Biochemist: A loop tyrosine stands out at this site, lying against the first helix of our 64-residue minibinder. It belongs to the target, a SAM-dependent methyltransferase from Pseudomonadota.

The target reads: MRGFDPSEEMLDYCRKACSARSLEGRLSRQTFESFSYDASFAAIVVPLGSFQLTTDVAAAKAVLHRFFDHLAPDGRLMIDLDAIGGFLGEGGRVRSWTTEDGDLLTLTDTRVSTDYVAQTTVTHLRYELWKDTKLADTELELFSLRWWGVEEFAMALREAGFVDVVISGDYRYSEALAKGCETISFEARRPQ

The starting binder reads: MSEIEELLEKLRKYLKEVLDEDYDEVIEKIIEILYEPEKLGKSSGRGLVILIEKDPEIVEILES

Co-folded model of the target and the binder:
């Protein structure tokens, strides 16, 4: 198994998780637009909305072609997308955790723009670390996503050469999509 | 079970349907990778792509 993630912290974590399984050194710092491997793979998995981070449509479509080129004949692609309902809601979300030392870590996301023509959102992710009720550290991350229509994405997959597109809601394999589903998963195949 | 743990259990079952062969060890590794960053509260706004090799290459990995 090989994986890539542009975050240096995520790469370090993945290396630790892989070292006991003889997978060490198969993770690399590459981007969706620039990755390259000499091998053809049996499957490619892009989980939990990761593909939506590529907000330029032409770039996103080029990434799909790159996935196709890296798959062996009969190879499979699996991509998760967030359902459009999650992009249309305006409710901010606050998540919190208590560390082992009793500190409080919070994450507040704030939707600061929605562009219905480009189909993009910009969200502020504000991290706060609290020690003894005092703010000890904070970080702000700008977070952009592009949503896809279900048929829009299926068409993009077929344009890249994929066949046998199977669409699933909330990980219920091949069942009809419920209008309230939150995750839409696409399985597609590179033809023989 | 937290919301993220429930989501990852559903993802595990889904991946077992998608993959033609018994990739149970690979699937478990995928779940493990996804779980730990979320558990630690680190930002997961960065993409992850997992590339799964063919069986002959997987056998080579198991022997090393």

Structural biologist: That tyrosine is Y171. Every structure and binding outcome here is a computer prediction, not a measurement.

Biochemist: Round one makes the substitutions L11->I/L51->F in the binder. Helical L11 touches target Y171, while strand residue L51 meets target R2, Y37, F41 and I44. Does predicted affinity improve?

Structural biologist: Yes, and this becomes the parent sequence. The pose shifts, I11 keeps Y171, and F51 sits against target F35, F41 and I44. A ring plausibly suits that aromatic patch, though either substitution could be responsible.

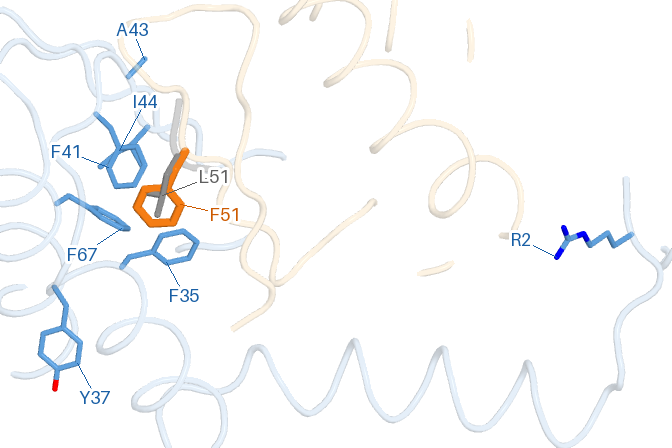
L51->F near target F35, F41 and I44, with the old side chain gray, the new one orange and target residues blue. Here and below, any dashes link polar atoms that lie close in one sampled model; the text follows the consensus of the predictions, so the two can differ.

Biochemist: Is K10->R/Y14->R worth keeping? In the first helix, K10 touches target Y171, and Y14 lies against target M78, S168, Y171, Y173 and S185.

Structural biologist: No, predicted binding falls sharply. R14 forms a salt bridge with target E187 but loses Y171, and R10 approaches target R172. Lost ring packing and charge repulsion may both contribute.

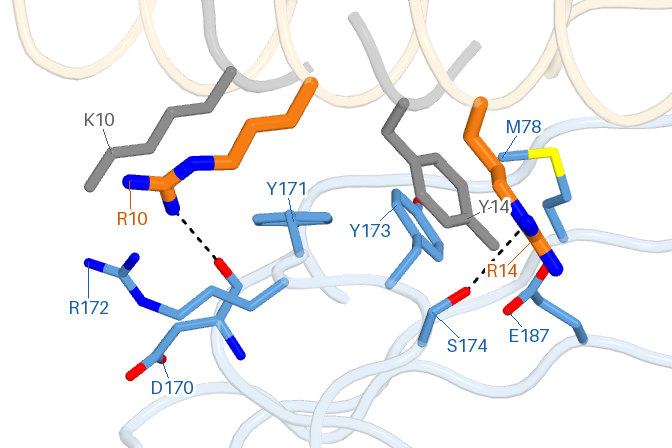
Y14->R/K10->R near target Y171, R172 and E187, with the old binder laid onto the new pose.

Biochemist: Does K10->D/L19->N/S44->D outperform the parent sequence? K10 touches target Y171; in loops, L19 grazes target A43 and S44 grazes target L48.

Structural biologist: No, it is predicted to do far worse. No reliable binding arrangement emerges, so contacts cannot explain why.

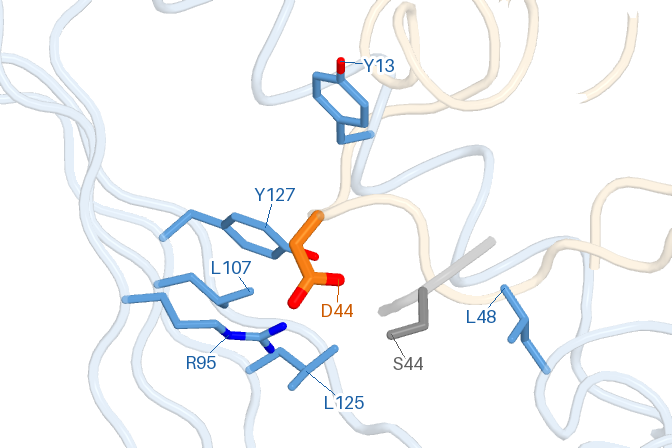
S44->D near target L48 and R95, with the variant laid onto the earlier pose.

Biochemist: Is Y23->I/K39->Y/R46->W predicted to bind more poorly? Y23 touches target A42, and K39's backbone bonds to target W97. Loop residue R46 pairs with target D82 and rests on F143 and L145.

Structural biologist: Yes, much poorer binding is expected. In a shifted pose, I23 has no stable partner, Y39 meets target L105, and W46 meets target M10. Losing the salt bridge probably contributes.

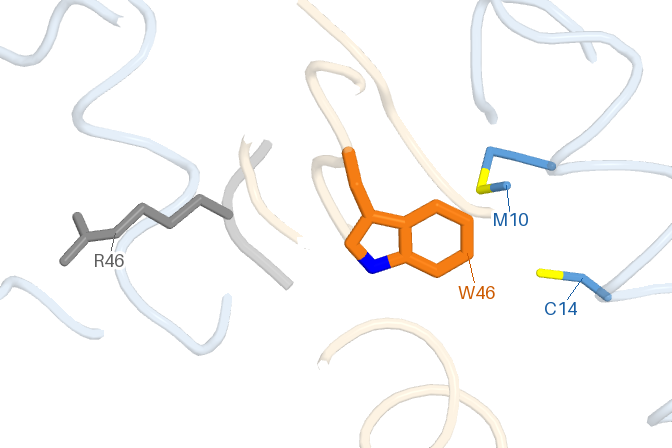
R46->W near target M10 and C14, with the old binder laid onto the new pose.

Biochemist: Does Y14->K/L40->V raise computed affinity? Y14 occupies its patch around target M78 and Y171, and L40, in the second helix, touches target Y13.

Structural biologist: No, predicted affinity is far lower. K14 reaches target Y173 and E187, while V40 makes no lasting contact. Again, a salt bridge seems a poor exchange for tyrosine's broad packing.

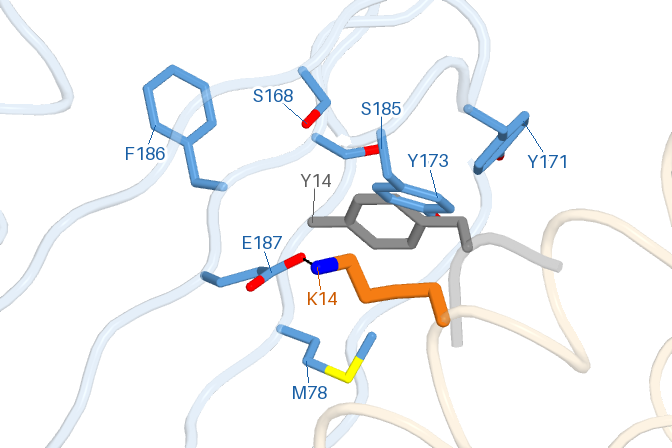
Y14->K near target M78, Y173 and E187.

Biochemist: Would L40->Y/G47->H be worth adopting? L40 touches target Y13, and loop residue G47 bonds through its backbone to target S50.

Structural biologist: No, modelled binding declines steeply. Y40 only brushes target L105. H47 reaches target F32, L53 and T54, but its S50 bond disappears and the pose moves. This loop may need glycine's compactness.

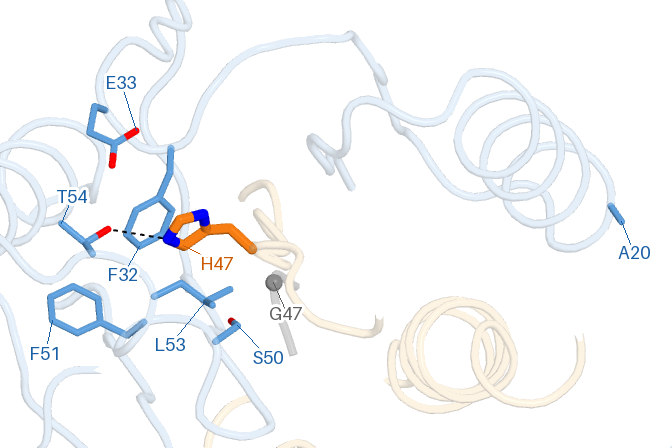
G47->H near target F32, S50, L53 and T54.

Biochemist: Is K42->I/L48->V/V59->F ahead of the parent sequence? K42, in a loop, and V59, in the second strand, lack steady partners. L48 touches target P47 and bonds to S50.

Structural biologist: It is, by prediction, and all three carry forward. I42 meets target M10, and V48 keeps the S50 bond. F59 rests on target G25 and pairs backbones with R26. Anchoring that strand may help, though the substitutions' effects cannot be separated.

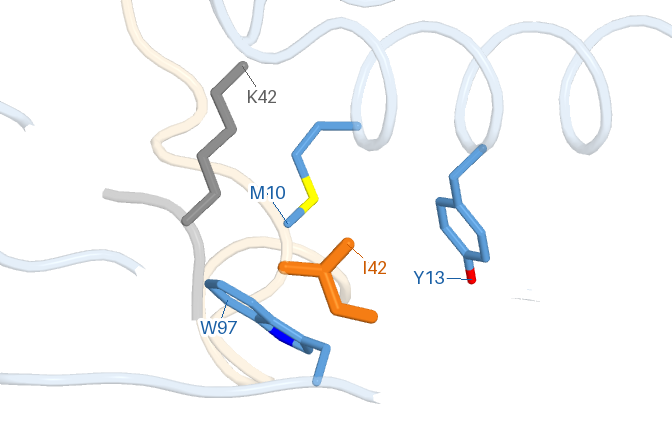
K42->I near target M10, Y13 and W97, with the old binder laid onto the new pose.

Biochemist: Is weaker binding expected from L19->F/S64->P? L19 grazes target A43, and terminal S64 touches target F32.

Structural biologist: Yes, predicted binding is weaker. F19 reaches target A43 and V45, and P64 retains F32. Binder E32 loses its packing against target R21, but the cause is unclear.

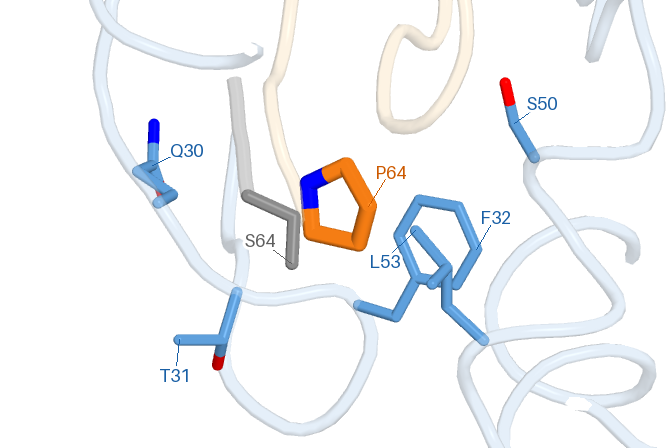
S64->P near target T31 and F32.

Biochemist: Does Y14->F/I52->Y give better predicted affinity? Y14 holds its usual patch, and strand residue I52 bonds to the backbone of target A42 and A43, also packing against A43.

Structural biologist: No, computed affinity is much poorer. The binder shifts, and F14 leaves target Y171 and Y173 for V45, R76 and L77. Y52 keeps the backbone bonds but loses the packing. Either the missing hydroxyl at 14 or the bulk at 52 could be responsible.

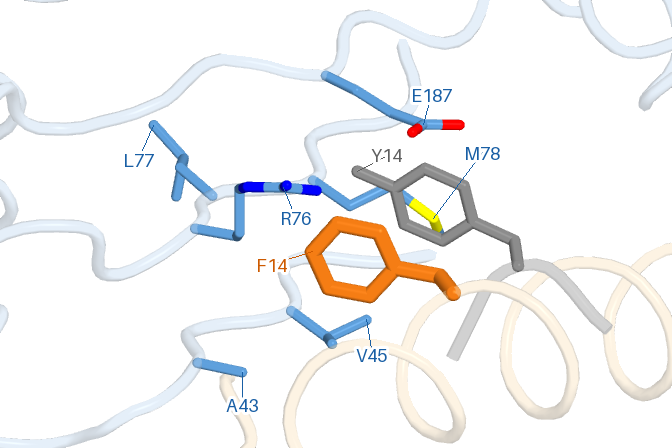
Y14->F near target V45, R76 and M78, with the old binder laid onto the new pose.

Biochemist: Would we keep E17->M/Y35->H? Both are helical: E17 touches target Y173, while Y35 contacts target P47, L48 and Y171 and hydrogen-bonds to D80.

Structural biologist: No, predicted binding drops greatly, and the placement is too uncertain to read. Perhaps the shorter histidine cannot both pack and reach D80.

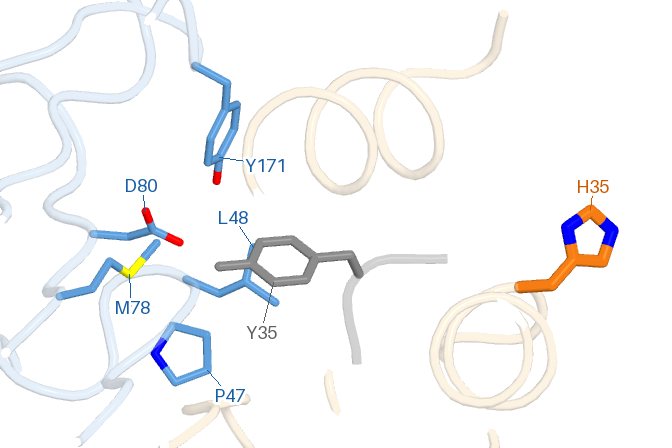
Y35->H near target P47, D80 and Y171, with the variant laid onto the earlier pose.

Biochemist: Does E32->Q/I33->K/I61->F beat the parent sequence? E32 forms a salt bridge with target R21, and I33 has no regular partner. I61 pairs with the backbone of target R26 and S28 and touches L27.

Structural biologist: No, it falls far behind in the prediction, without a trustworthy pose. Removing an acid and adding a lysine near R21 might hurt, as might crowding the strand.

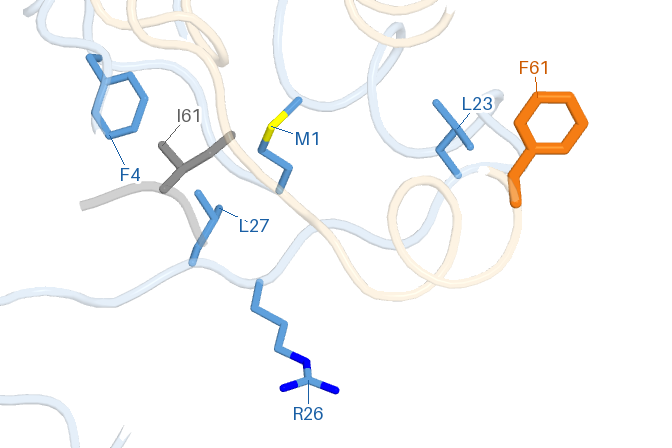
I61->F near target R26 and L27, with the variant laid onto the earlier pose.

Biochemist: Might E57->D/S64->Q be expected to weaken binding? Loop residue E57 skims target E24, and S64 touches target F32.

Structural biologist: No, it is predicted to bind better, and it becomes the parent sequence. D57 pairs backbones with E24. Q64 contacts target T31 and F32, hydrogen-bonding to the latter's backbone. Together they may secure both ends of the second strand.

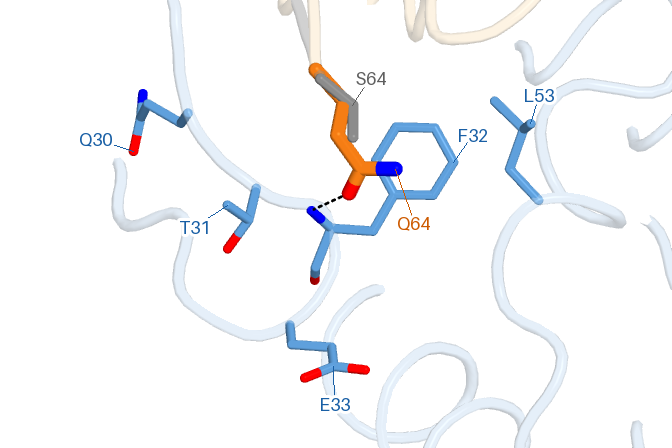
S64->Q near target T31 and F32.

Biochemist: Does I30->L/F51->M improve modelled affinity? Helical I30 grazes target V45, while F51 sits among target F35, Y37, F41, I44 and F67.

Structural biologist: No, predicted affinity declines. L30 has no persistent contact, and M51 keeps those partners except F67. As with leucine earlier, it may fill this pocket less well than phenylalanine.

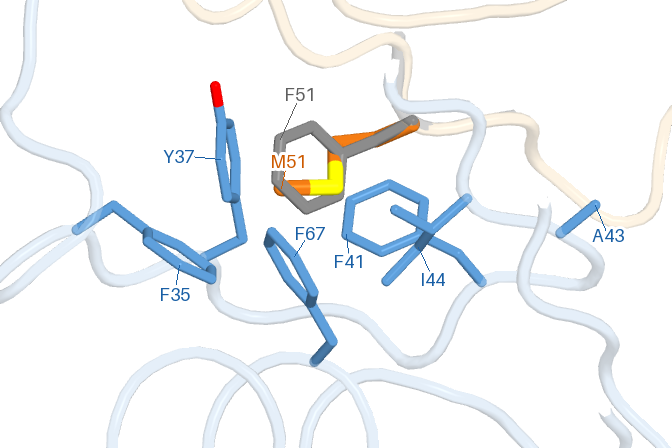
F51->M near target F35, F41 and F67.

Biochemist: Is E36->I/S44->A/E53->S worth taking? Helical E36 lacks a steady partner, S44 skims target L48, and loop residue E53 rests on target F41.

Structural biologist: No, modelled binding declines. I36 gains target Y13, but A44 only brushes target F143, and S53 hardly reaches F41. Thinner packing there may contribute, as may binder Y35 losing target P47.

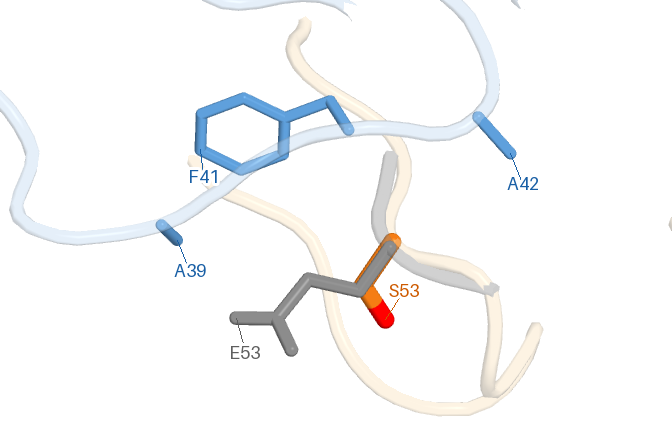
E53->S near target F41 and A42.

Biochemist: Does L40->N/K54->E outperform the parent sequence? L40 now has no consistent contact, and loop residue K54 grazes target A42.

Structural biologist: No, it is predicted to underperform. N40 touches target Y13, and E54 still grazes A42. The cost may be indirect, since binder Y35 loses target Y171 and binder G45 loses its bond to target S50.

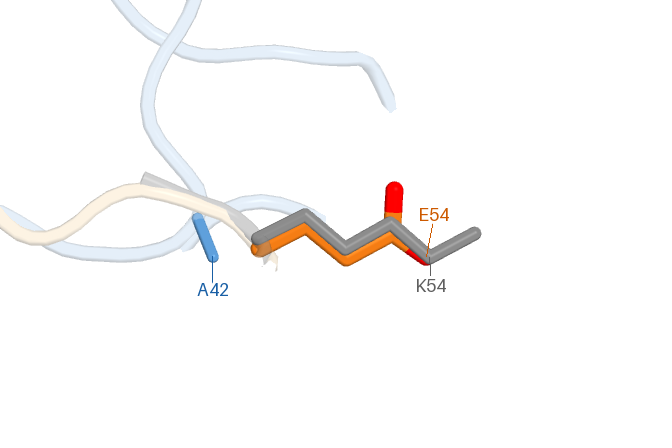
K54->E near target A42.

Biochemist: Which design comes out best, and what does this target want?

Structural biologist: The best carries L11->I/K42->I/L48->V/L51->F/E57->D/V59->F/S64->Q. Its modelled interface is confident, and it is predicted to bind far better than the start.

It reads: MSEIEELLEKIRKYLKEVLDEDYDEVIEKIIEILYEPEKLGISSGRGVVIFIEKDPDIFEILEQ

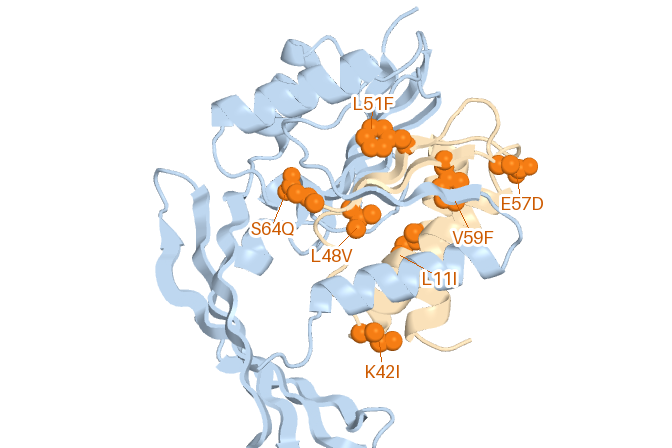
The final complex, with the target pale blue, the binder pale orange and the changed side chains as orange spheres.

Structural biologist: The predictions favor two binder strands pairing with the target's backbone, one along target A42 to V45 and the other along target E24 to Q30. They favor phenylalanine at binder 51 for the aromatic pocket and at 59 over target G25, with aspartate at 57 and glutamine at 64 flanking the second strand.

They also favor keeping the binder's tyrosines at 14 and 35 against target Y171, glycine at 47 beside target S50, and the salt bridges from binder R46 to target D82 and binder E32 to target R21. They argue against positive charge at binder 14, bulk at 47 or 52, and proline at 64. Since substitutions always come in groups here, each single-position preference remains an inference.